# Reading the interface of a nanobody and a DUF1905 protein

The target is a DUF1905 domain-containing protein from Microbacterium, possibly just one domain of it.

Target sequence: MQIEFESAVTRWEKRVDDWFFATMPEEISLEIRELPAPQRGFGSLRVRARIGSSLWSTSIFFDGVAFVLPLKKAIRDAQGITEGDVVLVDLDIIDL

The binder is a 118-residue nanobody, numbered sequentially rather than by an antibody scheme.

Starting binder: QVQLVESGGGLVQPGGSLRLSCVDSRSIIDALIVNWYRQAPGKERELVAALDFLDNTNYADSVKGRFTISRDNAKNTVYLQMRDLKPEDTAVYYCNLEFFDPSIESPWGQGTQVTVSS

In silico complex, binder last:
């Protein structure tokens, strides 16, 4: 299943390092939650993600409101992404 | 090489308690999600409890209020505290880690047997 969305990049503050993420729109997230999927914690799904010229494999998981996409440092550095930037995300959801 | 080990299972009477442990050679603080599954004879493996990297928890309805997932990062260990055990909880219990990078392999361990005698 392929989707595209825009999201402002937000930060989670963690004990040892900050994590950054993009949030899937709530309506699309809820539709995906209704689909048959592997039983993993928090409904986690494997994806191929793309932002600009960067393509990588990762997982999305449901935070209780929407799916969130973690943005690892290597991707943020390659694309010049900082907190508050709006990114265009393409996902290929492999588990669906 | 991945070495995930579950332990703490055993034989217990109904209403009893057990605490399962999960230790992995990789740091559990780096896991996105830690899962506990169980598989009874002749049944499919089912998700029992999950703990995410922010310490949010999720439980199967059949165990809510009886099971508690937790972790001790200093010991690199995840726990499943099981209370008020029932014969229906009899199964092999498996811990399984999900990493931020899904290409990191997460093979199943041998599991730990929990038997609740009626």
């Amino acid at each position: 299943m392929q989707i595209e969305f825009e999201s402002a990049v937000t930060r989670w503050e963690k004990r040892v390092d900050d994590w950054f993420f993009a949030t899937m729109p709530e309506e699309i997230s809820l539709e995906i939650r209704e689909l048959p999927a592997p039983q993993r914690g928090f409904g986690s799904l494997r994806v191929r993600a793309r932002i600009g010229s960067s393509l990588w494999s990762t997982s999305i998981f449901f935070d209780g409101v929407a799916f969130v996409l973690p943005l690892k440092k290597a991707i943020r550095d390659a694309q010049g992404i900082t907190e508050g930037d709006v990114v265009l995300v393409d996902l290929d959801i492999i588990d669906l | 090489q991945v070495q995930l080990v579950e332990s703490g299972g055993g034989l217990v009477q109904p209403g009893g308690s057990l605490r399962l442990s999960c230790v992995d050679s990789r740091s559990i603080i780096d896991a996105l999600i830690v899962n506990w599954y169980r598989q009874a004879p002749g049944k499919e493996r089912e998700l029992v409890a999950a703990l995410d990297f922010l310490d949010n928890t999720n439980y199967a309805d059949s165990v809510k209020g009886r099971f508690t997932i937790s972790r001790d990062n200093a010991k690199n260990t995840v726990y499943l505290q099981m209370r008020d055990l029932k014969p229906e909880d009899t199964a092999v219990y498996y811990c399984n880690l999900e990493f931020f990078d899904p290409s990191i392999e997460s093979p199943w361990g041998q599991g730990t047997q929990v038997t609740v005698s009626s």

The target's site spans strands bearing W12, W19, F21, S57, T58, S59, F61 and P70, and a loop running through Q39, R40, G41 and F42. All structures and binding effects here come from computation, not experiment.

Each mutant is made from, and compared with, the template, meaning the best design so far. Swaps are always in the binder, and target residues are identified as such.

## E98→H/F100→Q

Q: In CDR3, E98 meets target R40 and hydrogen-bonds to target S44, while F100 rests on target W19 and P70. Would this mutant be predicted to lose grip?

A: Yes, its predicted grip loosens, and it cannot be placed reliably. Losing either the acid beside an arginine or the hydrophobic cover over a tryptophan could be responsible.

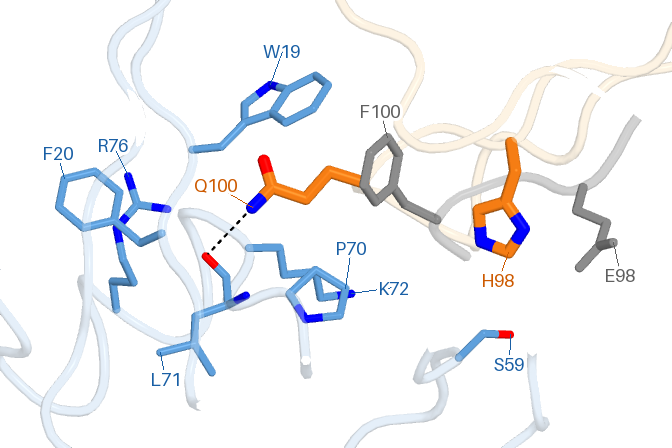
F100→Q/E98→H near target W19, P70 and K72, with old side chains gray, new ones orange and target residues blue. Throughout, dashed lines are the polar contacts of just the one model drawn; a bond that most other predictions lack is treated as absent in the text.

## I33→M/D55→R

Q: I33 in CDR1 lies against target G41 and F42, and D55 in CDR2 forms a salt bridge with target R15. Do these swaps leave predicted binding intact?

A: No, they impair it, leaving the pose uncertain. Arginine may repel target R15, though methionine could also fit the loop poorly.

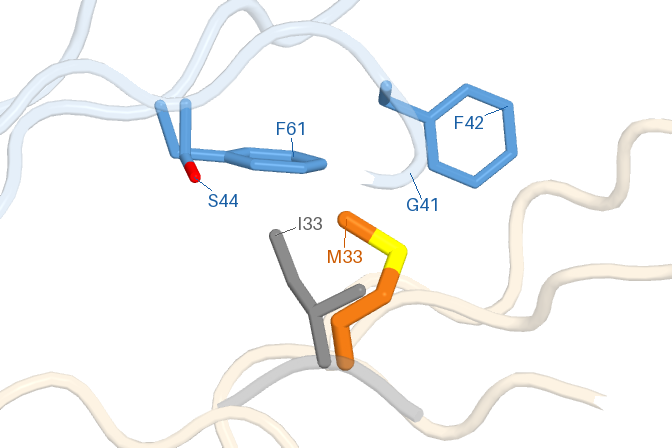
I33→M beside target G41, F42, S44 and F61.

## L32→W/E98→L

Q: L32 in CDR1 touches target F61, and E98 meets target R40 and S44. Does modelled binding survive both swaps intact?

A: No, it weakens, with no dependable pose. Tryptophan may be too bulky, and leucine cannot supply glutamate's hydrogen bond.

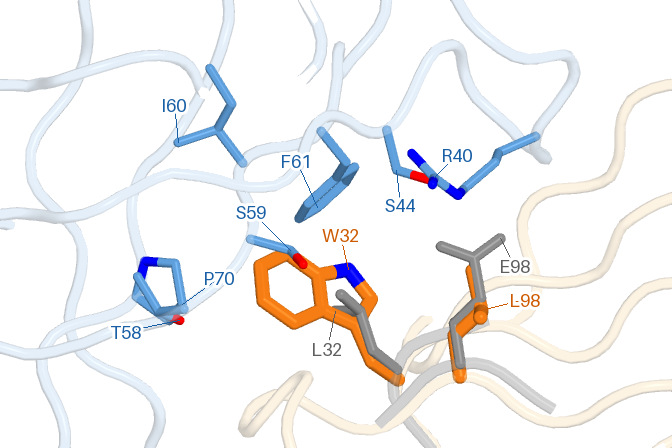
L32→W/E98→L near target R40, S44, S59 and F61.

## T57→L

Q: T57 in CDR2 only grazes target F42. Should I expect this swap to change binding?

A: Yes, for the worse, and the predicted placement becomes unreliable. So slight a contact does not explain the result.

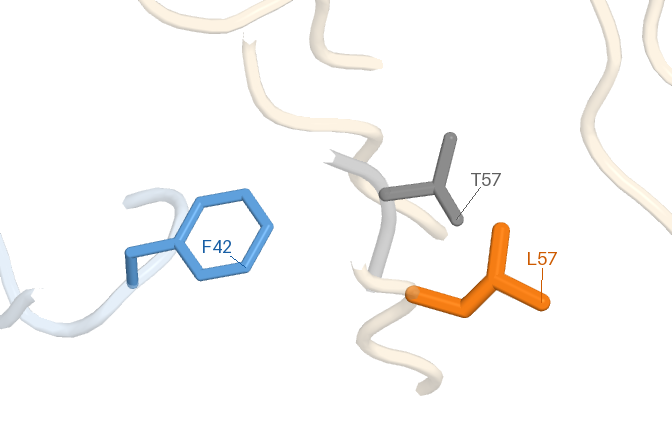
T57→L near target F42.

## S103→T

Q: S103 in CDR3 has no lasting target contact. Is this a predicted gain-of-affinity swap?

A: No, predicted affinity is about the same. Threonine also stays clear of the target, so its extra methyl probably has nothing to engage.

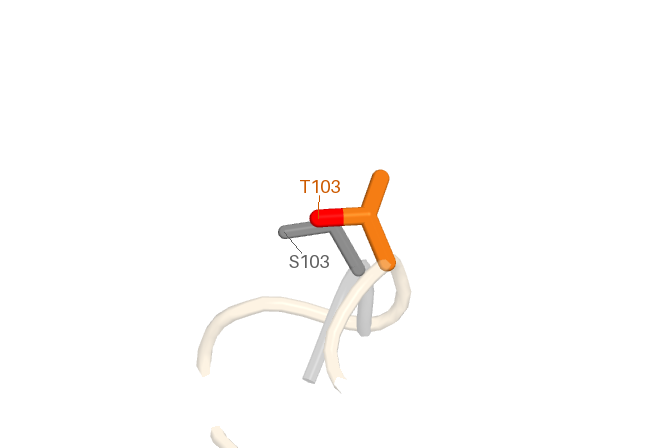
S103→T, with no target residue close enough to draw.

## A50→R/F53→W

Q: In CDR2, A50 touches target F42, and F53 sits among target W12, W19 and F61. What do these swaps do to predicted affinity?

A: They reduce it, and no trustworthy pose emerges. Both add bulk against aromatic rings, so either may crowd the interface.

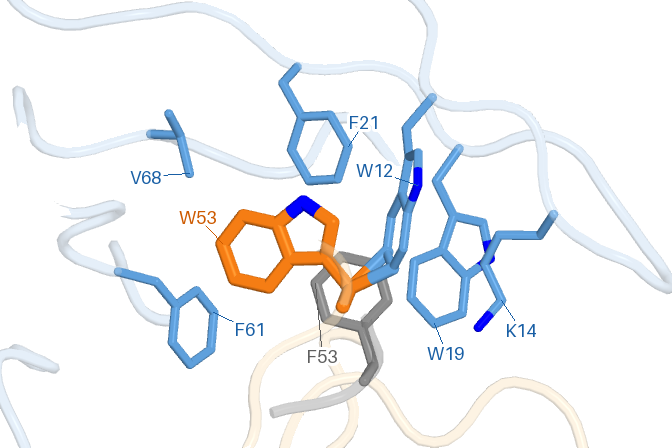
F53→W among target W12, W19, F21 and F61.

## L32→F

Q: L32 leans on target F61. With phenylalanine here, would the binder lose grip?

A: No, its predicted grip stays about the same. The ring keeps target F61 and reaches target S59, apparently an adequate hydrophobic replacement.

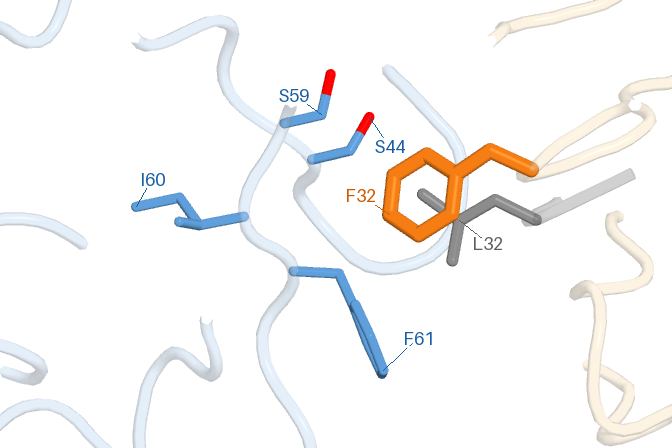
L32→F beside target S59 and F61.

## N58→S/F100→L

Q: N58 in CDR2 touches target F42. F100 covers target W19 and P70, with its backbone hydrogen-bonded to target T58. Does this pair leave predicted binding intact?

A: Yes, and it improves it, making this mutant the template. Both smaller residues keep those contacts, and the backbone of binder L47 gains a hydrogen bond to target Q39. Less bulk may let the binder settle better, but neither swap can be credited alone.

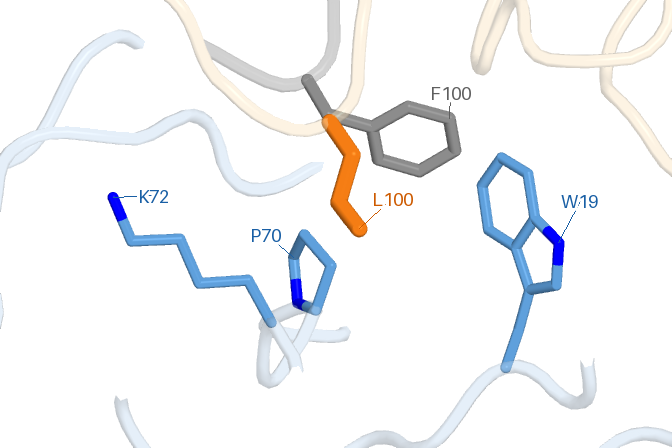
F100→L beside target W19, P70 and K72.

## L54→V

Q: L54 in CDR2 rests against target W12. Does modelled binding survive this swap?

A: Yes, essentially intact. Valine still reaches that tryptophan, so a shorter hydrophobic side chain seems sufficient. The template keeps leucine.

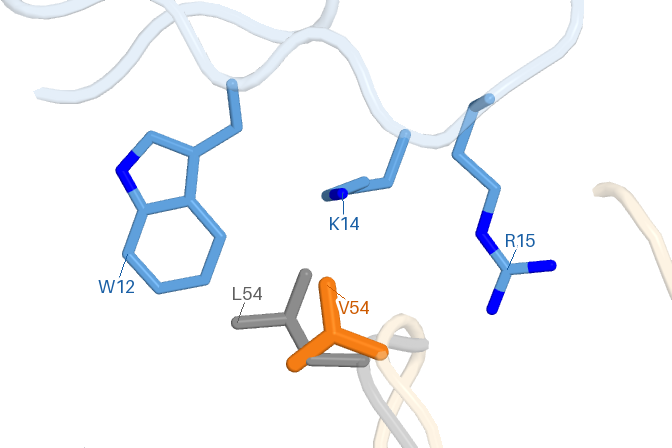
L54→V near target W12, K14 and R15.

## F53→V

Q: F53 now contacts target W12, W19, F21 and F61. Should I expect valine to leave binding intact, or change it?

A: Change it, for the better by prediction, and the swap joins the template. V53 retains target W19 and F61, while binder L54 gains target F21. A compact side chain may let the loop nestle into this aromatic cluster.

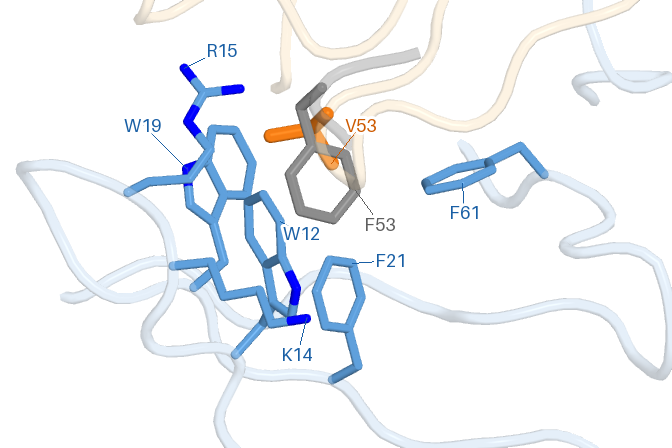
F53→V among target W12, W19, F21 and F61.

## D52→L

Q: D52 in CDR2 lies against target F42 and F61. Is leucine a gain-of-affinity swap?

A: No, predicted affinity falls sharply. The binder shifts, and L52 merely brushes target G43 and F62 to G64. Despite new contacts elsewhere, binder I33 and N35 lose their hold on the target's G41 loop. Aromatic neighbours might seem to invite leucine, but aspartate may be needed to shape CDR2.

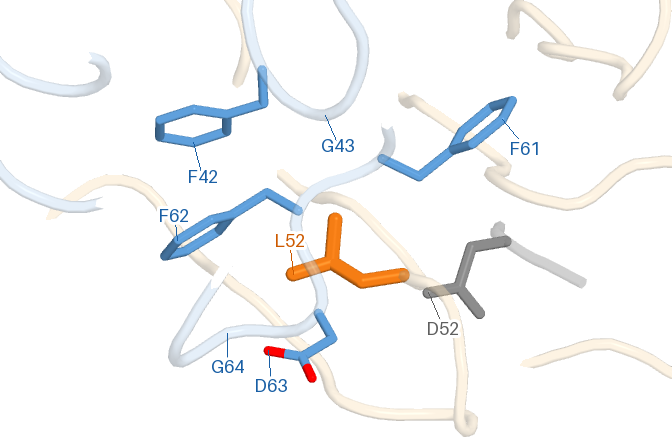
D52→L near target F42, G43, F61 and D63.

## N56→W/L100→W

Q: N56 in CDR2 touches target F42, and L100 covers target W19 and P70. What do tryptophans at both positions do to predicted affinity?

A: They reduce it. The old contacts remain, while W56 adds target D63 and W100 adds target K72. The contacts do not explain the loss, though either ring might be an awkward fit.

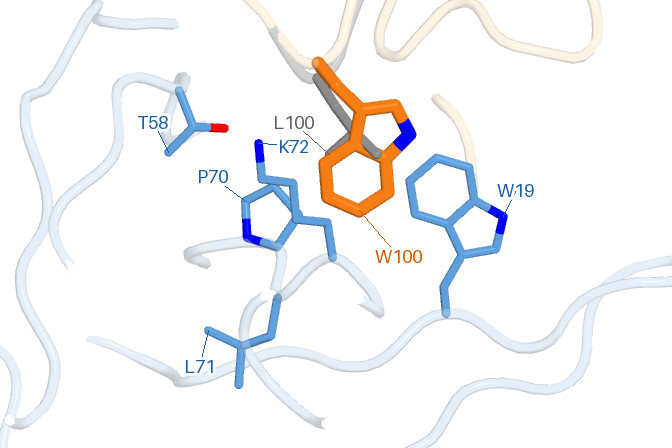
L100→W beside target W19, T58, P70 and K72.

## S103→T on the updated template

Q: S103 still makes no steady contact. Would threonine now loosen the grip?

A: No, the predicted grip is again about the same. T103 also stays off the target, and the template keeps serine.

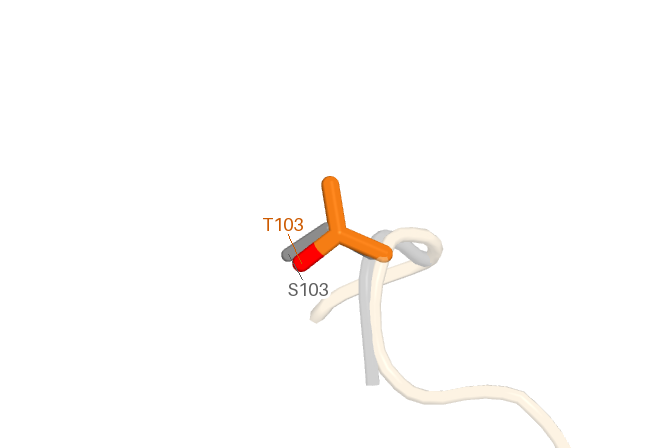
S103→T, with no target residue within drawing range.

## P102→A

Q: P102 in CDR3 lies along target R46, S57 and T58. Does alanine leave predicted binding intact?

A: Yes, and it improves it, so alanine enters the template. A102 keeps those neighbours and adds a backbone-to-backbone hydrogen bond with target S57. Proline lacks the amide hydrogen that alanine can offer a strand, which likely explains the gain. Binder L32 also reaches target S59, and binder R71 no longer sits near the like-charged target R15.

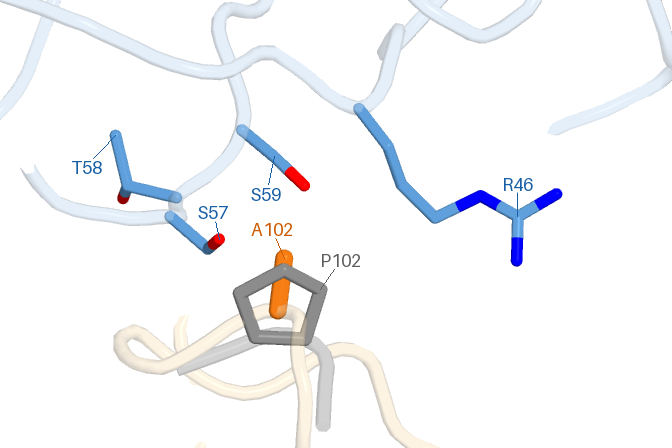
P102→A beside target R46, S57, T58 and S59.

## L32→Y

Q: L32 now nestles among target W19, S59, F61 and P70. Does modelled binding survive tyrosine intact?

A: No, it weakens. Y32 keeps these contacts and hydrogen-bonds to the backbone of target S59, but binder I33, L54 and N56 lose target G41, F21 and F42, respectively. Since phenylalanine was tolerated on an earlier template, the hydroxyl or the changed surroundings may be the problem.

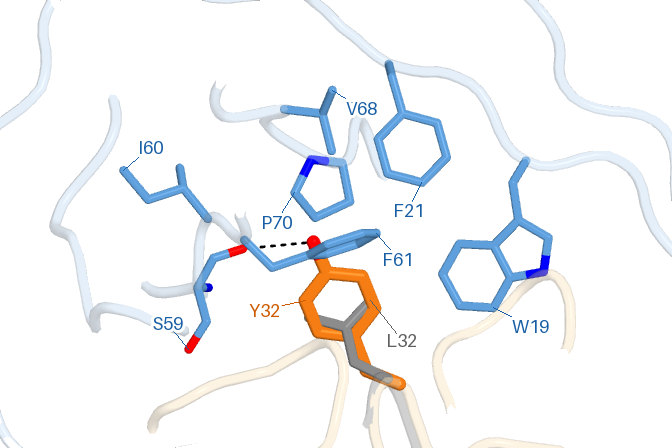
L32→Y among target W19, S59, F61 and P70.

## V34→M/D52→L

Q: V34 in CDR1 has no steady target contact, while D52 meets target F42 and F61. Should I expect these swaps to change binding?

A: Yes, the prediction is far worse. M34 stays off the target, the binder shifts, L52 lands on target D63, and binder I33 loses target G41 and F42. D52→L did similar damage alone, making it the likely cause.

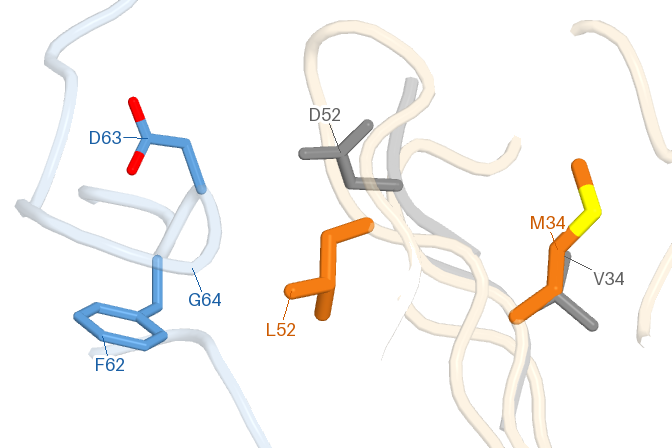
D52→L/V34→M near target F62, D63 and G64, with the old binder laid onto the new pose.

## L32→G/T57→F

Q: L32 contacts target W19, S59, F61 and P70, while T57 skims target F42. Is this a gain-of-affinity pair?

A: No, predicted affinity drops steeply. G32 scarcely reaches target F61, and F57 still only skims target F42. Binder E98 and L100 lose target R40 and K72, respectively. Glycine probably leaves a hydrophobic gap, but T57→L hurt alone, so both swaps are suspect.

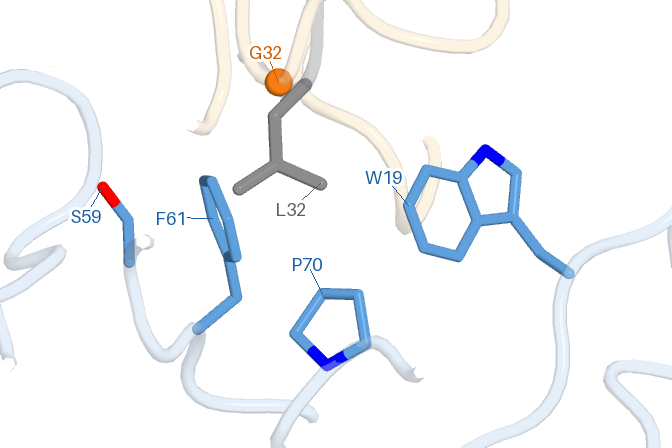
L32→G near target W19, S59, F61 and P70.

## L54→V/L100→V

Q: L54 touches target W12 and F21, and L100 touches target W19, P70 and K72. What do valines at both positions do to predicted affinity?

A: They leave it about the same, and the template stands. V54 keeps target W12 and trades F21 for K14. V100 keeps target W19 and the backbone bond to target T58, suggesting these matter more than the contacts it loses.

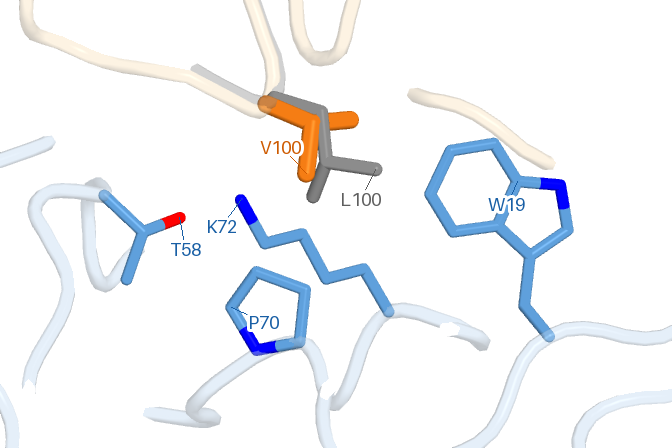
L100→V near target W19, T58, P70 and K72.

## L32→E/V53→R

Q: L32 sits among target W19, S59, F61 and P70, and V53 touches target W19. Would this mutant lose grip?

A: Yes, its predicted grip loosens greatly. E32 keeps target F61 and forms a salt bridge with target R15, but R53 brings a like charge near that arginine. Binder L100 gains target S59 and F61, while binder L54 loses target W12 and F21. Either charge may disrupt this hydrophobic patch.

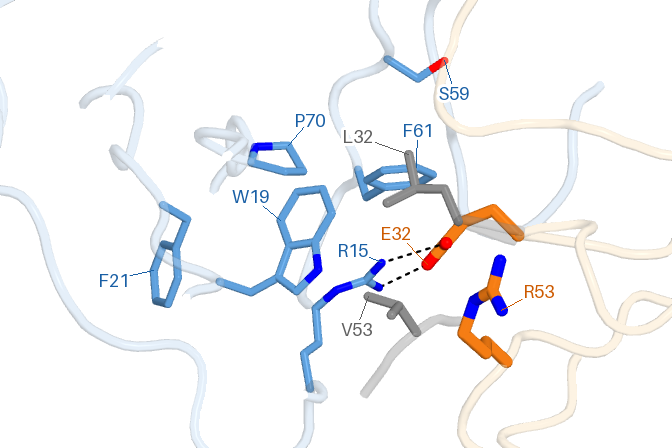
L32→E/V53→R near target R15, W19, F21 and F61.

## What this target wants from a binder

The best design carries F53→V/N58→S/F100→L/P102→A. Its predicted binding is far better than the start's, and its interface is modelled with confidence.

Final binder: QVQLVESGGGLVQPGGSLRLSCVDSRSIIDALIVNWYRQAPGKERELVAALDVLDNTSYADSVKGRFTISRDNAKNTVYLQMRDLKPEDTAVYYCNLEFLDASIESPWGQGTQVTVSS

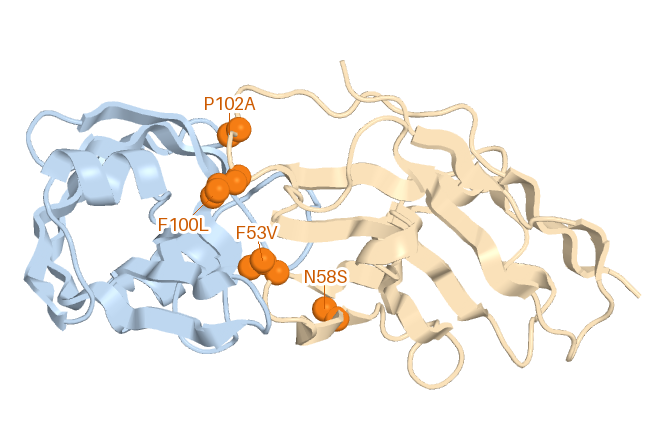
The whole final complex, with the target pale blue, the binder pale orange and side chains that differ from the start as orange spheres.

The predictions favor modest hydrophobic side chains against the target's aromatic strands: leucine at binder position 32 (phenylalanine was tolerated earlier), valine at 53, and leucine or valine at 54 and 100. They also favor backbone hydrogen bonds from binder 100 to target T58 and from alanine at binder 102 to target S57.

Around target F42, they favor keeping binder I33, A50, D52, N56 and S58, with binder N35 and Y37 bonding to the target loop's backbone. Binder D55 and E98 finish in salt bridges with target K14 and R40, respectively, though neither was swapped alone.

The clearest swaps to avoid are D52→L, T57→L and L32→Y, along with a return to phenylalanine at 53 or proline at 102. Tryptophans, glycine at 32 and charges at 32 or 53 fared poorly too, but were tried only in pairs. In these predictions, extra contacts alone do not make a better design.